The target is a LuxR-family regulatory protein from Fodinibius, or possibly one domain of it: MDREQKSSNQPSEKYTQALLKLSSREGEVLKLIIEDKTTSEIANDLHLSVRTIENHRYRICKKLNLRGRGALKRWIENVKSSTS

The starting design is a 94-residue helical minibinder: SEAARRAAQERLGRLFEQVAQKAKDVARLAMSGKATPGERQEGLRTLKMLYDSLKWLRGQMRRAGAAERTLRKLKSVIRQIKALIEELEAVIAQ

Co-folded model of the target and the binder:
Amino acid sequence: MDREQKSSNQPSEKYTQALLKLSSREGEVLKLIIEDKTTSEIANDLHLSVRTIENHRYRICKKLNLRGRGALKRWIENVKSSTS
Amino acid sequence: SEAARRAAQERLGRLFEQVAQKAKDVARLAMSGKATPGERQEGLRTLKMLYDSLKWLRGQMRRAGAAERTLRKLKSVIRQIKALIEELEAVIAQ
């Protein structure tokens, strides 16, 4: 459990719950953000524009009810640090 | 504590069922005659992510002390989702 969370490419409960709410493309983008990929890297990996990735990030925040500057970043930090 | 483990099993079980249902829905849509090639590829990638989450959830259920009968039922569902992945891969290859 905790060991898998530290490898950062393993599912977590919070990430799994998010996948239930998100579109296929949004879930892919979220996975890559959790893996610490930059917006430019994500755009390249998915063959999309940076603007398109930014739009997906906005929709992810909306669907996960994450409001305000830094909310997605804090959510991701929480997902990565769920070791209790 | 035993109470904490039992509560975790119930929570994880509900989550497993939700993820499994979404995986089946994603597969159904991606294999429909109306799906575009792009929609099939998106569905396949999502299905693989949900499949990984189901395997992880079964592992968490085991760590929470779930009975072997329960773990076998979860494994059976996971196999069903794997089969849907293989079916969709075959459809895409046509």

The binder meets the target with its first two helices. Helix 1 lies along target E13, T16, Q17 and L20, a mix of polar and hydrophobic side chains. Helix 2 runs from target P11 and S12, past L19, to S24 and the charged R25, E28 and K31.

All structures and binding effects here are computed predictions, with no experimental measurements behind them. Every substitution is in the binder, and each design is compared with the parent, the best design so far.

## Design 1: D25E and S53T

Q: What do D25E in helix 1 and S53T in helix 2 do?

A: Predicted binding is about the same, so the starting design remains the parent. Neither acid at position 25 holds a steady contact with the target. T53 still sits against target T16 but lacks the serine's hydrogen bond to it, which suggests that this bond is dispensable.

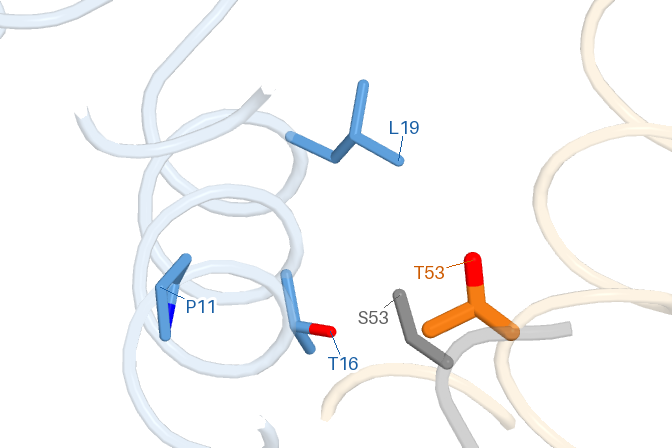
S53T near target P11, T16 and L19, with the old side chain in gray, the new one in orange and target residues in blue. Only one of the repeated predictions is pictured each time, with dashes for its possible hydrogen bonds; the text goes by what most predictions agree on, which may be fewer bonds.

## Design 2: L57R

Q: What happens when L57R puts a long, charged side chain on helix 2?

A: Predicted binding is stronger, and this becomes the parent. The leucine only grazes target T16. The arginine lies against target S12 and Y15 and hydrogen-bonds to the backbone of V79, probably helped by its reach. The binder also shifts: its L12 and F16 gain contacts with target E13 and T16, while its R45 loses a salt bridge to target E28.

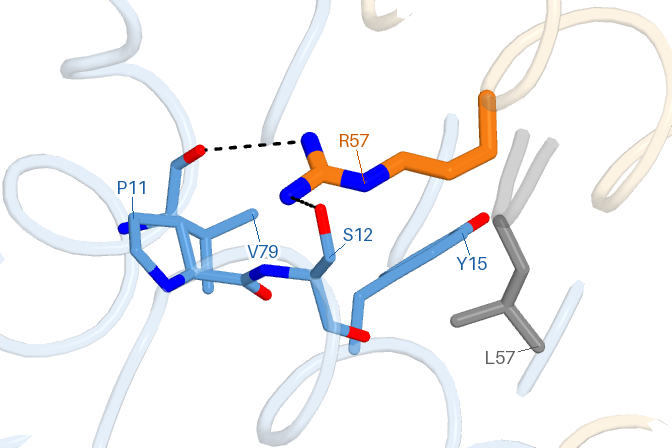
L57R with target P11, S12, Y15 and V79, the old binder overlaid on the new pose.

## Design 3: R57F

Q: How does an aromatic ring compare at the same position, with R57F?

A: There is no real change in predicted binding, and the parent keeps R57. Phenylalanine covers target S12 and Y15 as arginine does, but cannot hydrogen-bond to V79. Filling this spot therefore seems to matter more than the charge or the bond.

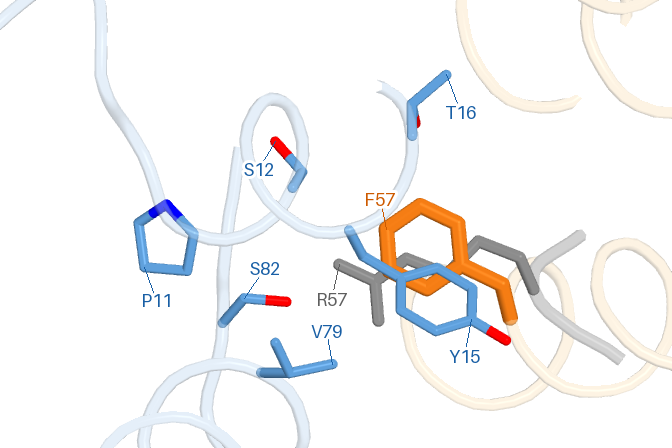
R57F among target residues including S12, Y15 and V79.

## Design 4: A4E and Q60R

Q: What comes of A4E in helix 1 together with Q60R in helix 2?

A: The pair gives stronger predicted binding, and both are carried forward. Q60 hardly reaches target V79 and K80, whereas R60 hydrogen-bonds to the backbone of K80 and S81. Arginine suits the end of a helix, where backbone carbonyls often lack partners. Position 4 makes no steady contact either way, so R60 is the likelier contributor, though it is not tested alone.

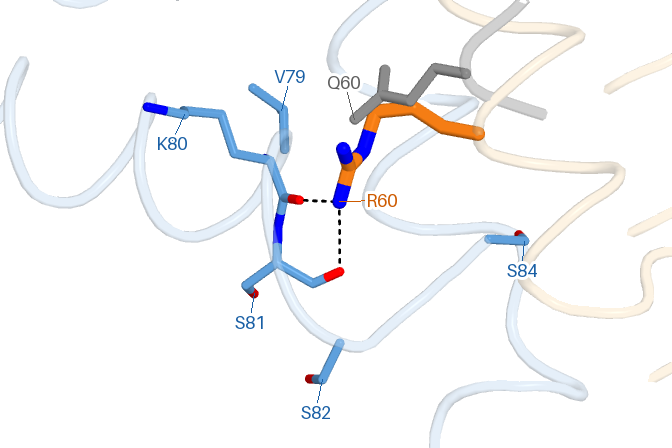
Q60R beside target V79, K80, S81, S82 and S84.

## Design 5: A64S

Q: What is the effect of A64S, in the loop after helix 2?

A: Predicted binding is far weaker, and the parent stays. The alanine rests against target S84, a contact the more polar serine does not keep. The binder moves, and its R11, L12 and F16 lose contacts with target E13, S12 and T16. The local contacts do not explain why so small a change has so large an effect.

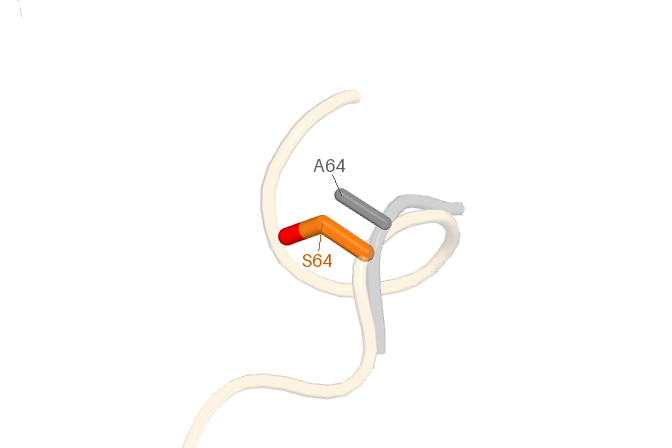
A64S with the old binder overlaid on the new pose and no target residue near enough to draw.

## Design 6: L12T and R57I

Q: What follows from two beta-branched residues, L12T in helix 1 and R57I in helix 2?

A: This design is predicted to bind much more weakly and is set aside. Binder L12 touches target N9, S12 and E13, while R57 engages S12, Y15 and V79. Neither replacement keeps a steady contact, and the pose changes. Both may be too short to reach, but their effects cannot be separated.

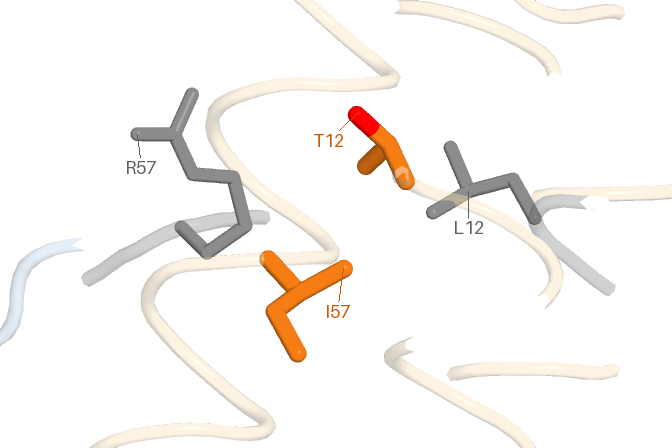
R57I and L12T, with the old binder overlaid on the new pose and no target residue within drawing range.

## Design 7: L12D and L15A

Q: How does helix 1 respond to L12D and L15A?

A: Far weaker binding is predicted, so both leucines stay. The variant cannot be placed reliably on the target, leaving only the old contacts to reason from. Binder L12 and L15 together cover target N9, S12, E13, T16 and Q17. Alanine removes much of that nonpolar surface, and aspartate could be repelled by E13.

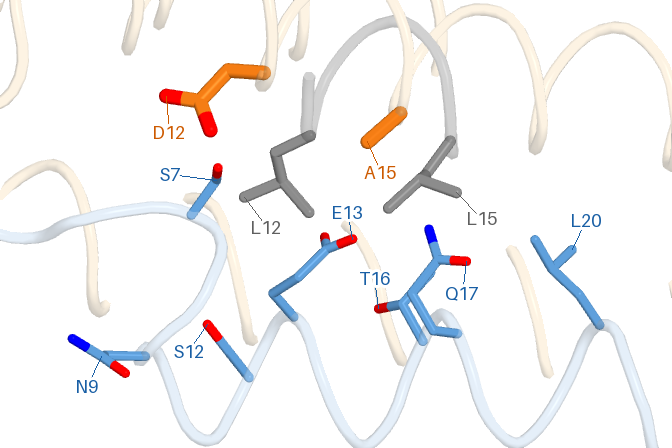
L12D and L15A with target residues including S12, E13, T16 and Q17.

## Design 8: T46H, S53G and A64S

Q: What happens when T46H and S53G in helix 2 are combined with A64S in the loop?

A: Predicted binding is stronger, and all three enter the new parent. H46 settles against target S24, which the threonine only brushes. G53 gives up the serine's hydrogen bond to target Y15 and most of its contact with Y15 and L19, and S64 again loses target S84. Meanwhile, binder L50 gains target L19, W56 gains V79, and D52 forms a salt bridge with K31.

Glycine may let helix 2 sit closer, although no substitution can take the credit alone. Since A64S by itself is far weaker in the prediction, its effect appears to depend on context.

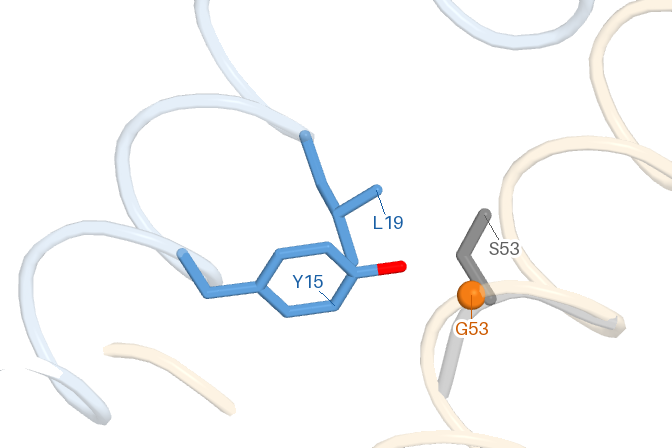
S53G next to target Y15 and L19.

## Design 9: R11S, V19K and R62D

Q: What do R11S and V19K in helix 1 do alongside R62D in the loop?

A: Predicted binding becomes much weaker, with no dependable placement, and the parent is unchanged. Binder R11 forms a salt bridge with target E13 and a hydrogen bond to the S7 backbone, a reach that serine lacks. V19K puts a charge against hydrophobic target L20. Either could be responsible, while R62 only skims target T83.

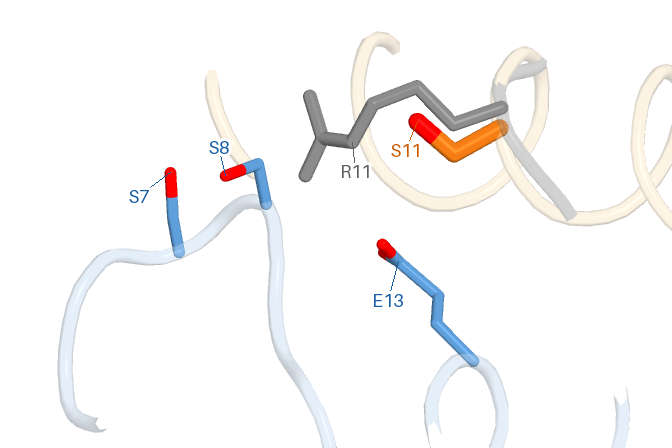
R11S with target S7, S8 and E13, the variant overlaid on the parent's pose.

## Design 10: Q18K, M49Y and R60N

Q: How does the parent take Q18K in helix 1 with M49Y and R60N in helix 2?

A: The result is far weaker predicted binding, and none is kept. K18 touches target L20 as the glutamine does. Binder M49 lies on target G27, and tyrosine adds L19, S24 and a hydrogen bond to the A18 backbone. The shorter N60, however, loses the arginine's bond to the target K80 backbone. That loss may outweigh the new contacts, or the ring may fit poorly.

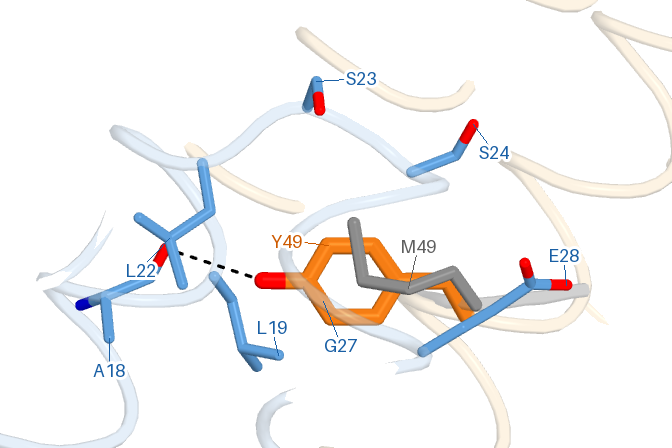
M49Y among target residues including A18, L19, S24 and G27.

## Design 11: Q18R, M49F and L50Y

Q: What about Q18R in helix 1 with two rings in helix 2, M49F and L50Y?

A: Binding is predicted to be much weaker, so the parent stands. R18 keeps target L20, Y50 keeps L19, and F49 adds L19 and L22 to the methionine's contact with G27. Binder R45 loses target R25, but the contacts offer little explanation. Neighboring rings might crowd a space that suits more flexible side chains.

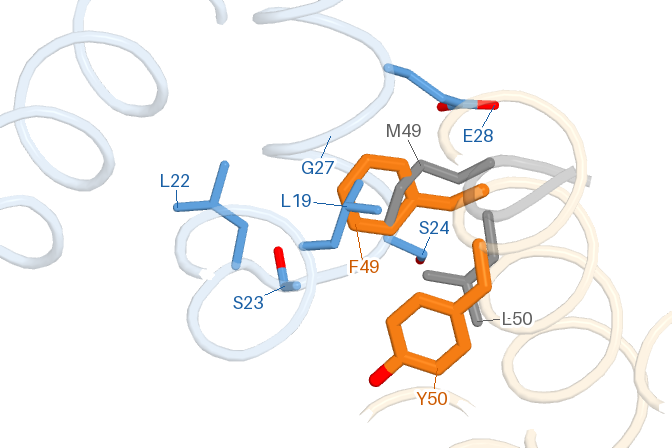
M49F and L50Y with target residues including L19, L22 and G27.

## Design 12: Q18T and G53D

Q: What changes with Q18T in helix 1 and G53D in helix 2?

A: Predicted binding is far weaker, and neither is carried forward. T18 largely lets go of target L20. D53 presses against target Y15 and L19, which glycine scarcely meets, and hydrogen-bonds to T16. The binder shifts, and its R11, L12 and L15 each lose contact area. A carboxylate may be costly to bury beside these hydrophobic residues.

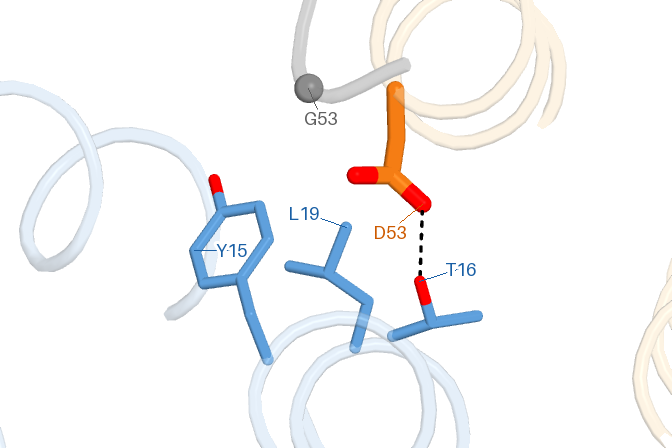
G53D with target Y15, T16 and L19.

## Design 13: L15F, H46A and D52E

Q: What is the outcome of L15F in helix 1 plus H46A and D52E in helix 2?

A: Predicted binding is much weaker, the placement is uncertain, and the parent is retained. Each changes an interface residue: binder L15 lies across target E13, T16 and Q17, H46 meets S24, and D52 pairs with K31. A bulkier ring, a missing imidazole or a longer acid could each upset the fit.

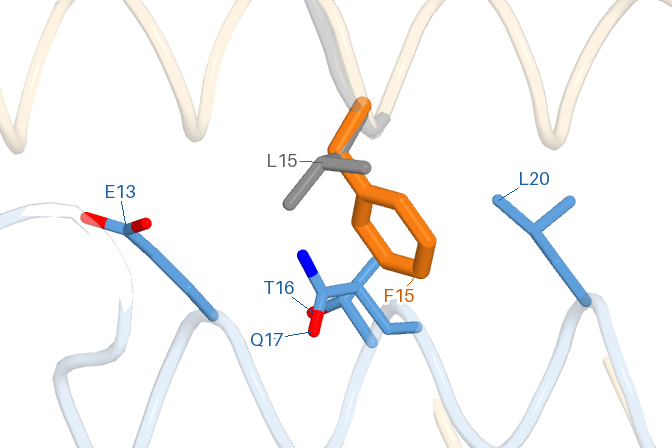
L15F with target E13, T16, Q17 and L20, the variant overlaid on the parent's pose.

## Design 14: E42D and R57Y

Q: How do E42D and R57Y, both in helix 2, compare with the parent?

A: They give weaker predicted binding and are not kept. The shorter D42 loses the glutamate's hydrogen bond to target S24. Y57 keeps target S12 and Y15, and adds hydrogen bonds to the backbone of P11 and S12. Because phenylalanine is tolerated at 57 in an earlier parent, E42D is the likelier cause, though this remains an inference.

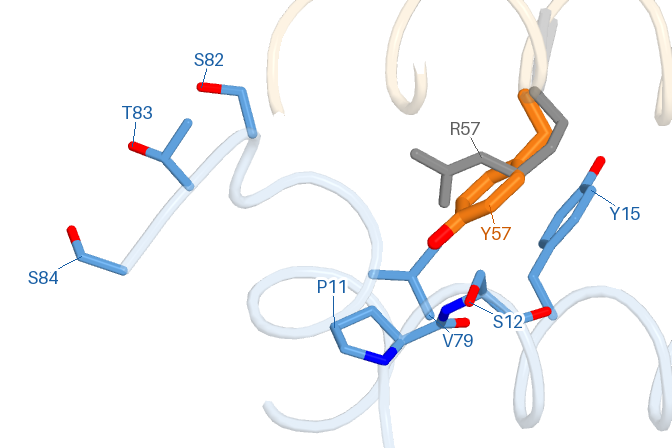
R57Y among target residues including P11, S12 and Y15.

## Design 15: L12E, Q18L and W56H

Q: What results from L12E and Q18L in helix 1 with W56H in helix 2?

A: The prediction is for far weaker binding, so the parent stays. Binder W56 spans target Y15, I34, V79 and K80, but the smaller histidine reaches only Y15. E12 trades contact with target E13 for a hydrogen bond to T16, and L18 stays on L20. Binder D52 also loses its salt bridge to target K31. Uncovering the largely hydrophobic patch beneath the tryptophan is a plausible cause.

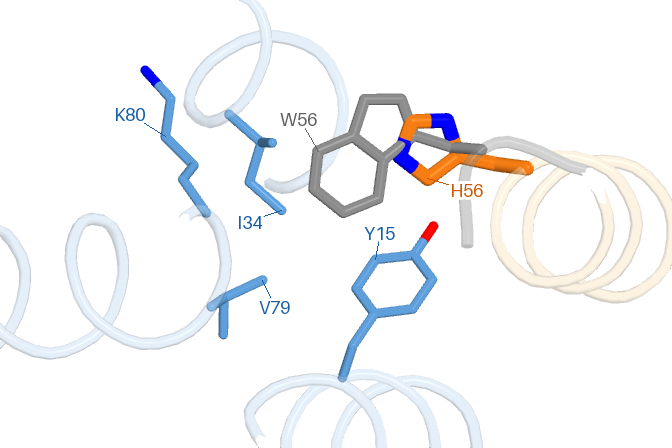
W56H with target Y15, I34, V79 and K80.

## Design 16: K22F and R60E

Q: What do K22F in helix 1 and R60E in helix 2 do together?

A: Predicted binding is much weaker, no reliable pose emerges, and the parent is kept. Binder K22 has only a glancing contact with target L20, whereas R60 hydrogen-bonds to the K80 backbone. Glutamate cannot donate that bond and may be repelled by nearby carbonyls, though F22 could also contribute.

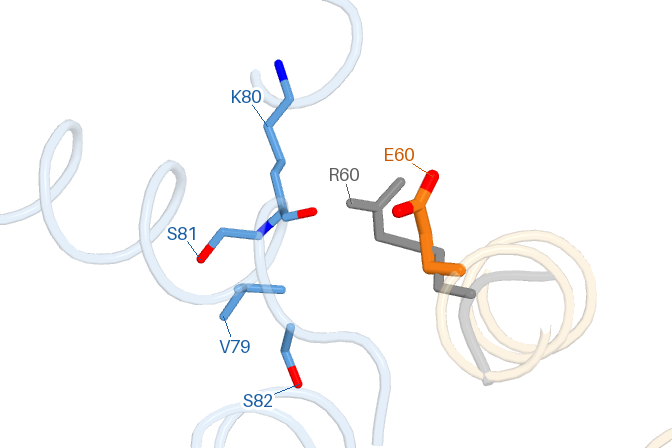
R60E with target V79, K80, S81 and S82, the variant overlaid on the parent's pose.

## The final design

Design 8 is the best overall, carrying A4E, T46H, S53G, L57R, Q60R and A64S. Its modelled interface is confident, and its predicted binding is far stronger than the starting design's.

Final sequence: SEAERRAAQERLGRLFEQVAQKAKDVARLAMSGKATPGERQEGLRHLKMLYDGLKWRRGRMRRSGAAERTLRKLKSVIRQIKALIEELEAVIAQ

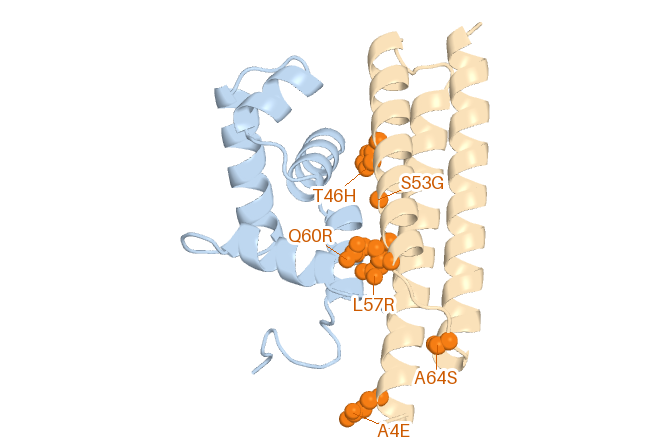
The final complex, with the target in pale blue, the binder in pale orange and side chains that differ from the start as orange spheres.

## What this target wants

On helix 1, the predictions favor R11 paired with target E13, and nonpolar L12, L15, F16 and V19 along the target surface from S12 to L20. Q18 also meets target L20.

On helix 2, they favor a long or aromatic side chain at 57 against target S12 and Y15, the best-isolated gain. They also favor tryptophan at 56 over target Y15, I34 and V79, and arginine at 60 to reach the K80 backbone. Binder L50 and L54 cover target L19, with a tiny residue at 53 nearby and flexible M49 on target G27. Polar E42 and H46 meet target S24, and D52 pairs with target K31.

The predictions argue against polar replacements for L12, acids at 53 or 60, smaller side chains at 11, 42, 56 or 60, and rings at 15, 49 or 50. These warnings come from combined substitutions, so each is tentative. Extra contacts alone are a poor guide, since several designs gain them while their predicted binding weakens.